The starting design is an 88-residue minibinder that rests its second and fourth helices against the loops of its target, a blue (type 1) copper domain-containing protein from Betaproteobacteria.

Target sequence: MKAALKIMLLLALSGAWSFPCLAGEAAEVRIEGMQFVPQHLKIRAGTSVTWVNREKRNNHSVFFEKEGLAESDRLFPGETWQRTFDQPGSYPYVCGPHPDMTGTVDVEP

Starting binder sequence: MDLRKILEGFSGEPYNLLEELVNWVEEMEEFVKKEPNSKAGKLAKKLIKKFKKFLIEADKLGFSDEKIIEFYDIAMEEYKEFLKLAKQ

The predicted pose of the binder on its target:
């Protein structure tokens, strides 16, 4: 009985470990000093990119206007926005309220 | 009145904060044209008046950085509430 319980517990933990659902590759763009950091991000297809506002006071957004996508919600300090990029290509974007703040996401084949 | 002319008297962090207040006033004025009587529109009318008054006084009286920061921190929370209501 005790040995069978140990085996069942180990199998249950092994079952949890068989979450081979690999978290897709993740990358971060920090917003600080009125800039996207890194300004030019290179990633592989399938990468999820998170923008995070690290500034103390300013608000920002992520706007892929050339694609015709809607501007993100405004990101106040500490807030985040995420997009997954599945297709190779170059994805330029701007900050909506600060259009001179620019960046790119470059997705490798 | 051209609120953006007020910005010419400031530089550095105070300039950035006041510029955001001007941007917010302009955005809320545009929203009010479309939806003057919604909850968001009614709040926008109040905030436009409050923010414009501050901007004009900051220019006239030469407000310190600390005074601008203090107002901005409160205004940012009020603007977030407007955005929340405007999404509905």
């Amino acid at each position: 009985m005790k040995a069978a319980l140990k085996i069942m517990l180990l199998l249950a933990l092994s079952g949890a470990w068989s979450f081979p659902c690999l978290a897709g590759e993740a990358a971060e763009v920090r917003i600080e000093g009125m800039q996207f950091v890194p300004q030019h991000l290179k990633i592989r297809a399938g990468t999820s990119v998170t923008w995070v506002n690290r500034e103390k006071r300013n608000n920002h957004s992520v706007f892929f206007e050339k694609e015709g996508l809607a501007e993100s919600d405004r990101l106040f300090p500490g807030e985040t926005w995420q997009r997954t990029f599945d297709q190779p290509g170059s994805y330029p974007y701007v900050c909506g309220p600060h259009p001179d703040m620019t960046g790119t996401v470059d997705v490798e084949p | 009145m051209d609120l953006r002319k007020i910005l010419e008297g400031f530089s550095g962090e105070p300039y950035n904060l006041l510029e955001e207040l001007v941007n917010w006033v302009e955005e809320m004025e545009e929203f009010v044209k479309k939806e003057p009587n919604s909850k968001a529109g009614k709040l926008a009318k109040k905030l436009i008046k409050k923010f414009k008054k501050f901007l004009i006084e900051a220019d006239k009286l030469g407000f310190s950085d600390e005074k601008i920061i203090e107002f901005y921190d409160i205004a940012m929370e009020e603007y977030k509430e407007f955005l929340k209501l405007a999404k509905q």

From binder helix 2, Glu20 hydrogen-bonds to target Asn59 and His98, Trp24 lies against target Asn59, and Glu27 pairs with target Arg74. Binder Leu17, Ile69, Tyr72 and Asp73 gather around target Arg57. Farther along helix 4, binder Met76, Tyr79, Lys80 and Leu83 meet target Phe76.

All structures and effects described here come from computation, with nothing measured in the laboratory. Each candidate is made from, and compared with, the best design so far, called the parent sequence.

## Candidate 1: M76Y and Y79L

Binder Met76 rests on target Phe76 and Pro77, while binder Tyr79 touches the same phenylalanine and hydrogen-bonds to target Arg74. What happens with M76Y and Y79L together?

Result: Predicted binding is much weaker, and no reliable bound arrangement emerges. Leucine cannot make the tyrosine's hydrogen bond, and a ring at position 76 may crowd the interface, but either replacement could be responsible.

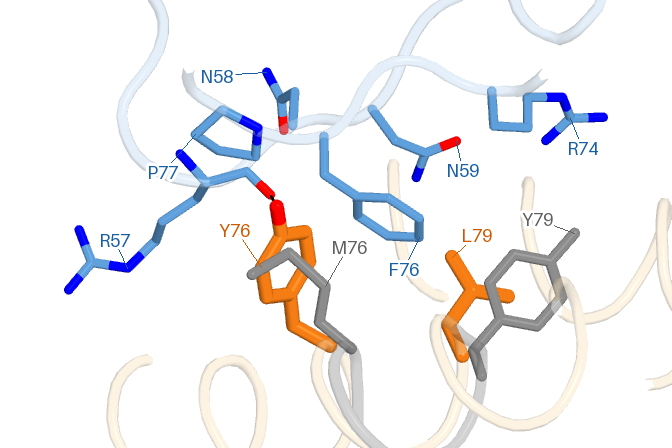
M76Y and Y79L, with old side chains in gray, new ones in orange and target residues, including Arg74, Phe76 and Pro77, in blue. Only one of the repeated predictions is pictured each time, with dashes for its possible hydrogen bonds; the discussion ignores those that don't recur across predictions.

## Candidate 2: E13N and E20A

Binder Glu13 only grazes target Arg57, whereas binder Glu20 hydrogen-bonds to target Asn59 and His98. How does the design fare when E13N and E20A remove both charges?

Result: It ranks far worse, and its placement on the target is uncertain. Alanine has no side-chain group for hydrogen bonding, which is a plausible cause, although the change at position 13 may contribute.

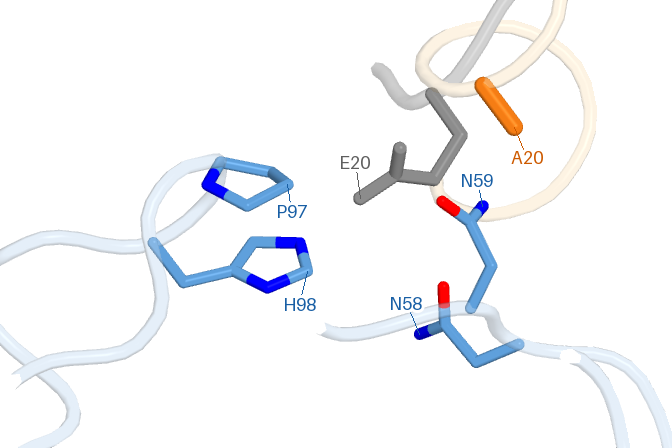
E20A beside target Asn58, Asn59, Pro97 and His98.

## Candidate 3: E20H and I69Y

E20H puts an imidazole where binder Glu20 meets target Asn59 and His98, and I69Y puts a phenol where binder Ile69 touches target Arg57. What do the two rings do?

Result: Predicted affinity falls. The modelled complex is too uncertain to reveal new contacts, so lost negative charge and added bulk both remain possible explanations.

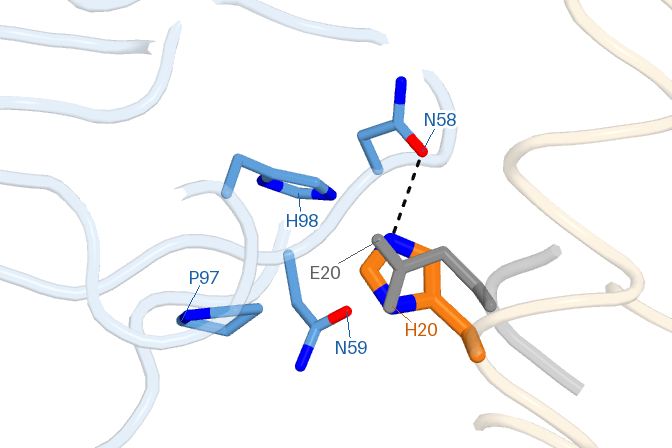
E20H with target Asn58, Asn59, Pro97 and His98.

## Candidate 4: I69K

Binder Ile69 offers a hydrocarbon surface to target Arg57. What follows when I69K alone installs a long, flexible, positively charged side chain?

Result: Predicted affinity is far lower, with no dependable picture of the complex. The lysine probably repels the target arginine and may compete with it for binder Asp73.

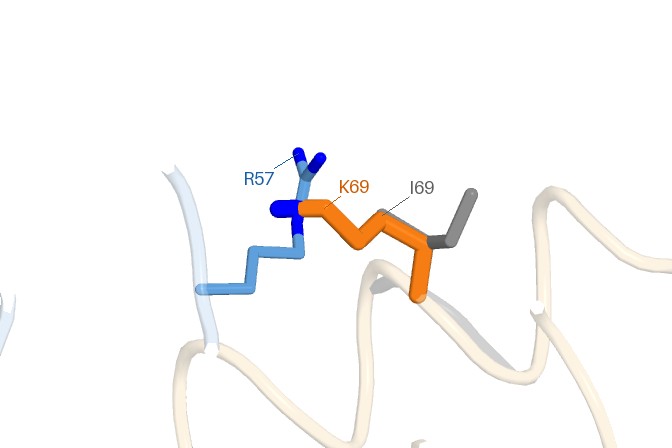
I69K near target Arg57, overlaid on the parent's pose.

## Candidate 5: E20D

Binder Glu20 leans on target His98 as well as hydrogen-bonding to it and to target Asn59. E20D keeps the charge and removes one methylene group. How does the shorter acid compare?

Result: Predicted binding is stronger, and E20D enters the parent sequence. Asp20 keeps both hydrogen bonds, though not the packing. Binder Asn16 now touches target Met34, and binder Asn23 and Tyr72 bond to the backbones of target Pro97 and Asn58, respectively. A salt bridge from binder Lys80 to target Glu79 is lost. The shorter side chain may let helix 2 settle closer, bringing its neighbors into reach.

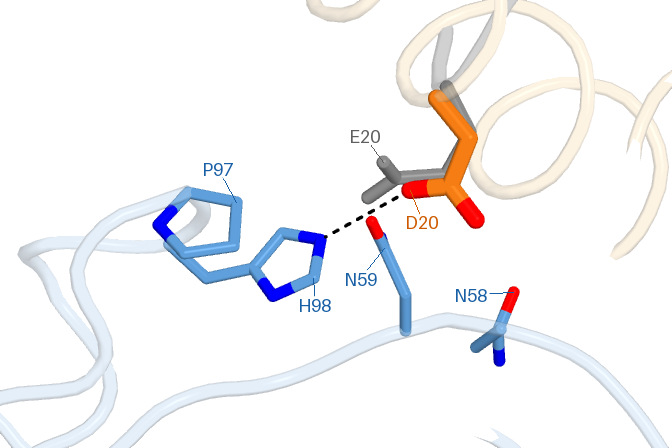
E20D among target Asn58, Asn59, Pro97 and His98.

## Candidate 6: D20H and Y72S

Binder Asp20 bonds to target Asn59 and His98, and binder Tyr72 lies along target Arg57 while bonding to the backbone of target Asn58. Where do D20H and Y72S leave the design?

Result: The candidate ranks worse. His20 touches target Asn58 without the former hydrogen bonds, and Ser72 makes no lasting contact. Despite some gains along helix 4, binder Asn16 leaves target Met34, and binder Asn23 and Trp24 lose hydrogen bonds. Both replacements remove interactions, so they may share the cost.

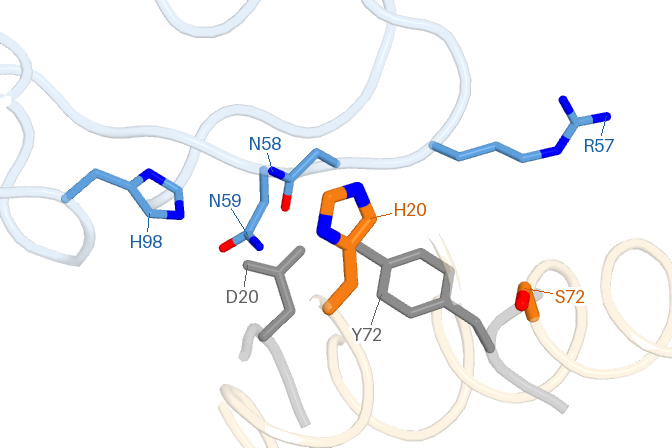
D20H and Y72S with target Arg57, Asn58, Asn59 and His98.

## Candidate 7: Y72P and M76F

Binder Tyr72 engages target Arg57 and Asn58, and binder Met76 covers target Phe76 and Pro77. What is the effect of combining Y72P with M76F?

Result: Predicted affinity falls sharply, and the binder finds no convincing position. Proline lacks the backbone hydrogen that a helix uses and may distort helix 4, while phenylalanine may be too bulky. Their effects cannot be separated here.

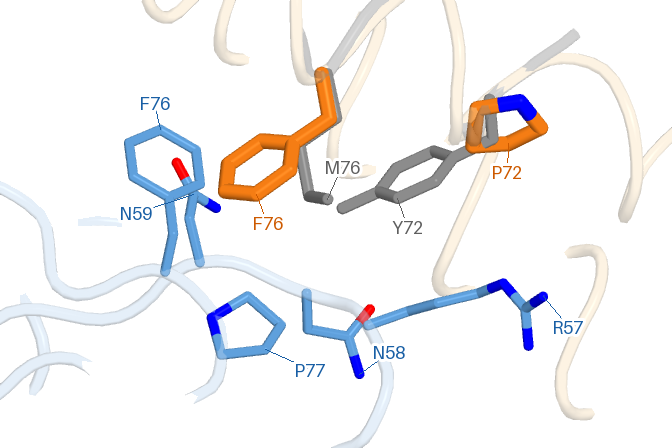
Y72P and M76F superimposed on the parent's pose, near target Arg57, Asn58, Phe76 and Pro77.

## Candidate 8: I69K

With Asp20 in the parent sequence, binder Ile69 only brushes target Arg57. How does I69K fare in this setting?

Result: Predicted binding is again much weaker, and the bound geometry is unresolved. Charges act over a distance, so even a peripheral lysine could repel the target arginine.

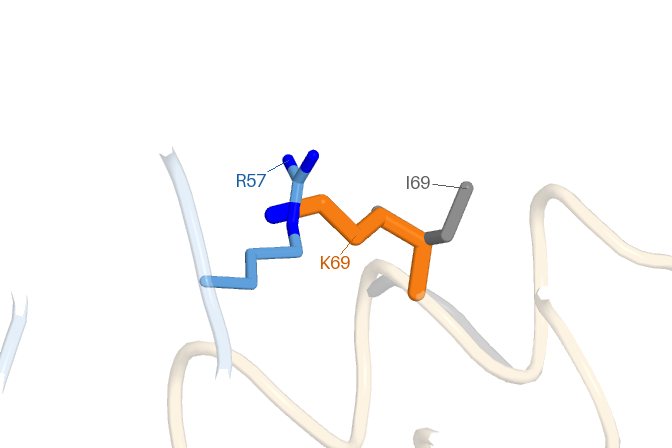
I69K laid onto the parent's pose beside target Arg57.

## Candidate 9: D20S

Binder Asp20 hydrogen-bonds to target Asn59 and His98. What changes when D20S trades its carboxylate for a small, neutral hydroxyl?

Result: Predicted affinity is lower. Ser20 keeps the bond to target Asn59 but loses the one to His98, and binder Tyr72 shifts its bond from the backbone of target Asn58 to that of Arg57. Serine seems unable to serve both partners, so shortness alone is probably insufficient.

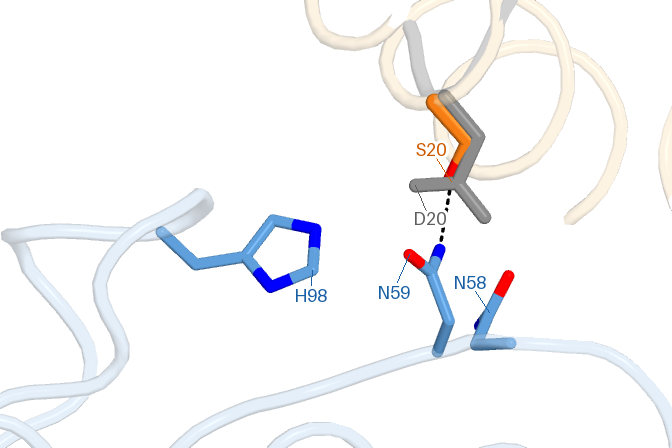
D20S facing target Asn58, Asn59 and His98.

## Candidate 10: E19W

Binder Glu19 makes only glancing contact with target His98. What does E19W, which introduces a large aromatic side chain, do here?

Result: Predicted affinity rises, and E19W joins E20D in the parent sequence. Trp19 lies against target His98 and hydrogen-bonds to the backbone of target Pro97, while binder Tyr72 gains contact with target Asn58. Indole offers both a broad face and an NH donor, which likely suits a histidine next to an available backbone carbonyl.

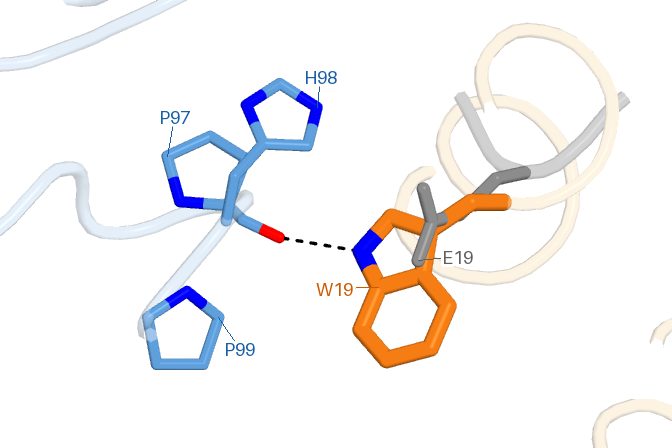
E19W alongside target Pro97, His98 and Pro99.

## Candidate 11: I69K

The parent sequence now carries Trp19, and its Ile69 still sits at the fringe of target Arg57. What does I69K do in this background?

Result: Once more it ranks far worse, without a trustworthy docking. The same outcome in three backgrounds suggests a local problem, perhaps charge repulsion or the loss of isoleucine's packing within the binder.

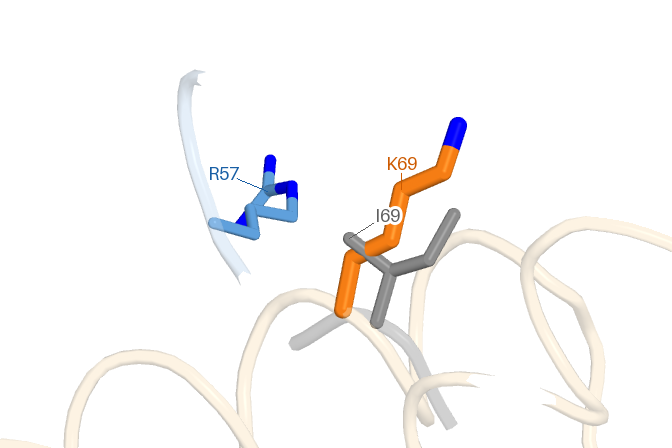
I69K next to target Arg57.

## Candidate 12: I69L and D73S

Binder Ile69 skims target Arg57, and binder Asp73 forms a salt bridge with it. I69L keeps a hydrophobic side chain, while D73S removes a charge. How does the pair perform?

Result: Predicted affinity is much lower, and contacts cannot be assigned with confidence. Losing the arginine's charge partner is the likelier cause on chemical grounds, but neither replacement is tested alone.

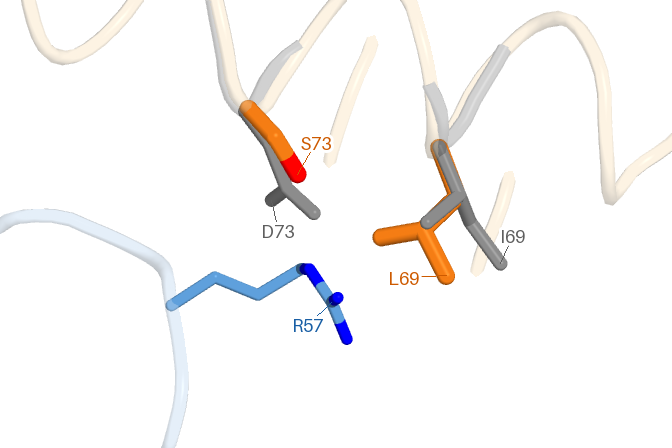
I69L and D73S around target Arg57, overlaid on the parent's pose.

## Candidate 13: D20N

In the current parent sequence, binder Asp20 hydrogen-bonds to target His98. What comes of D20N, which substitutes a neutral amide of nearly the same shape?

Result: Predicted binding is weaker. Asn20 nevertheless bonds to target Asn58, Asn59 and His98, while binder Tyr72 gives up target Asn58 and bonds to the backbone of Arg57. These contacts do not readily explain the decline; the negative charge may matter more than additional neutral hydrogen bonds.

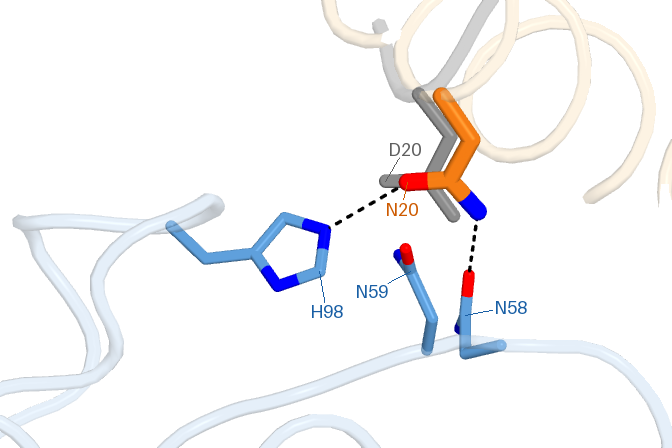
D20N with target Asn58, Asn59 and His98.

## Candidate 14: D20E

D20E returns binder Asp20, the partner of target His98, to the original glutamate. How does the longer acid behave with Trp19 beside it?

Result: Predicted affinity falls steeply. Glu20 bonds to target Asn59 and His98 and presses against Asn58 and His98. However, binder Asn16 loses target Met34, and binder Trp19 and Asn23 lose their bonds to the target Pro97 backbone. The extra length appears to satisfy one residue at its neighbors' expense.

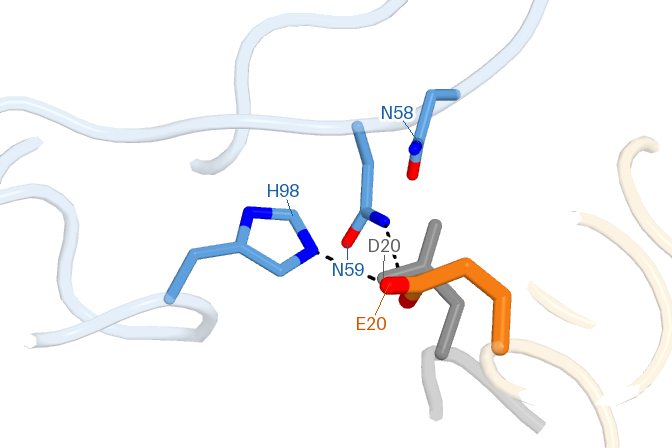
D20E beside target Asn58, Asn59 and His98.

## Candidate 15: M76W

Binder Met76 fits its flexible chain against target Phe76 and Pro77. What happens when M76W presents them with a rigid double ring?

Result: This candidate ranks far worse and has no well-defined binding mode. As a single replacement, it points to limited room at position 76, a reading consistent with the earlier pairs containing tyrosine or phenylalanine there.

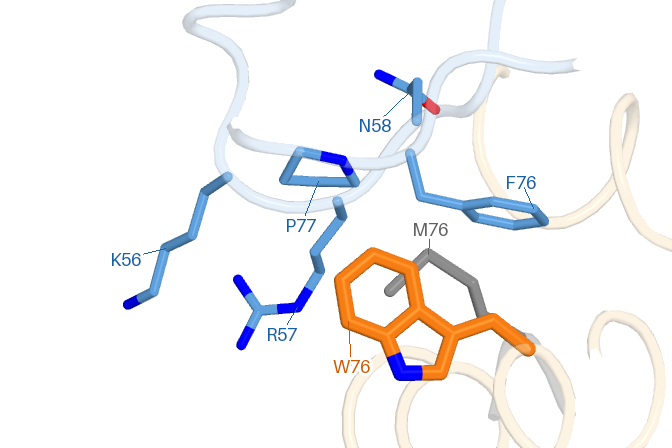
M76W amid target Lys56, Arg57, Asn58, Phe76 and Pro77.

## Candidate 16: Y72H and D73S

Binder Tyr72 contacts target Arg57 and Asn58, bonding to the latter's backbone, and binder Asp73 pairs with that arginine. What do Y72H and D73S do together?

Result: Predicted binding is far weaker, leaving the binder's position in doubt. Serine cannot form the salt bridge, and histidine may not reach as far as tyrosine's hydroxyl. Either could loosen the hold on this target loop.

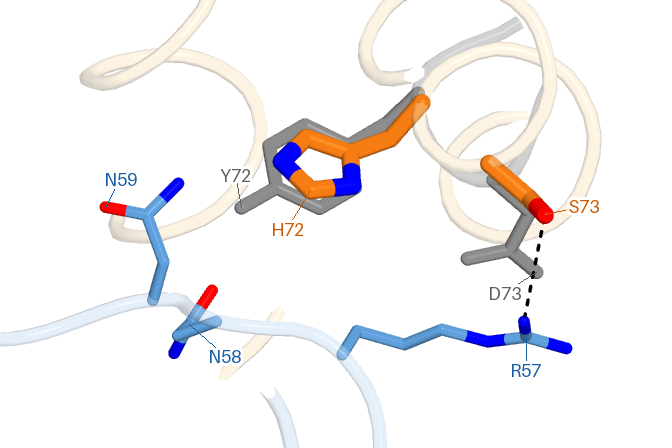
Y72H and D73S placed on the parent's pose, with target Arg57, Asn58 and Asn59.

## Candidate 17: D20I

Binder Asp20 meets target His98 through a hydrogen bond. How does the site respond to the branched hydrocarbon introduced by D20I?

Result: Much lower predicted affinity follows. Ile20 touches target Asn58 but makes no hydrogen bond. Binder Trp19 takes over from Asn16 at target Met34, and both Trp19 and Asn23 lose their bonds to target Pro97. A nonpolar group probably leaves this polar patch unsatisfied and shifts the helix.

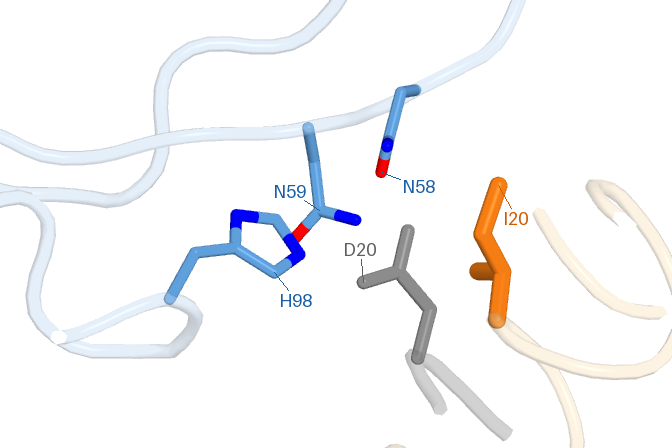
D20I near target Asn58, Asn59 and His98.

## Candidate 18: N23D and M76V

Binder Asn23 bonds to the backbone of target Pro97, and binder Met76 sits against target Phe76 and Pro77. N23D adds a negative charge, and M76V shortens a hydrophobic side chain. What is their joint effect?

Result: Predicted affinity is higher, and both replacements are kept. Asp23 exchanges the backbone bond for a salt bridge to target Arg74 while still touching Pro97, and Val76 retains contact with target Phe76. Binder Asp20 and Asn16 gain hydrogen bonds to target Asn58, though binder Tyr72 stops packing there. The new charge pair, a closer fit around valine, or both may account for the gain.

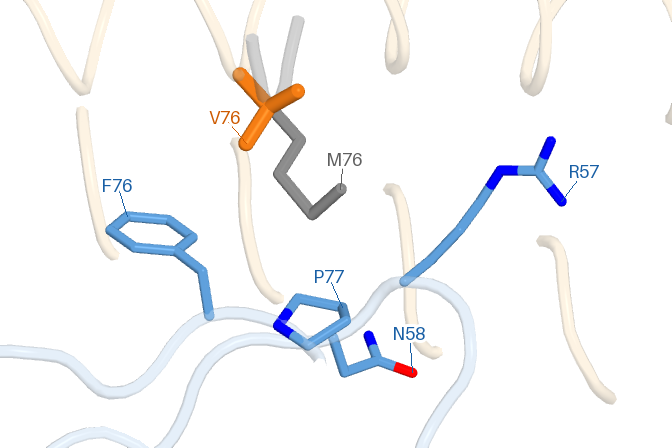
M76V with target Arg57, Asn58, Phe76 and Pro77.

## The resulting design

The best design overall is candidate 18, which carries E19W, E20D, N23D and M76V. It ranks far better than the starting design, and its interface is predicted with confidence.

Final binder sequence: MDLRKILEGFSGEPYNLLWDLVDWVEEMEEFVKKEPNSKAGKLAKKLIKKFKKFLIEADKLGFSDEKIIEFYDIAVEEYKEFLKLAKQ

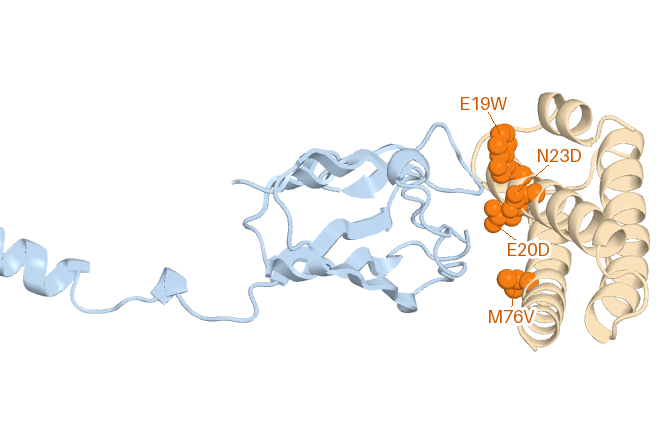
The whole final complex, with the target in pale blue, the binder in pale orange and side chains that differ from the start as orange spheres.

## What this target wants from a binder

On binder helix 2, the predictions favor a short acid at position 20, facing target Asn58, Asn59 and His98. Aspartate outranks glutamate, asparagine, serine and isoleucine in direct comparisons, suggesting that both length and charge matter. They also favor tryptophan at position 19, where it covers target His98 and bonds to the Pro97 backbone. In the final model, binder Trp24 holds target Asn59, and the acids at binder positions 23 and 27 both pair with target Arg74.

Around target Arg57, the favored design combines negative charge, from binder Glu13 and Asp73, with packing from binder Leu17 and Tyr72, the tyrosine also bonding to the target backbone. Lysine at binder position 69 is consistently disfavored relative to isoleucine. Keeping binder Tyr72 and Asp73 looks prudent, although they are changed only in paired replacements.

At target Phe76, the predictions favor the nonpolar surfaces of binder Val76, Tyr79, Leu83 and the stem of Lys80, with binder Lys87 pairing with target Asp73 nearby. Binder position 76 appears to need a modest hydrophobic side chain such as valine or methionine. Aromatic rings are best avoided there, since every candidate carrying one has much weaker predicted binding.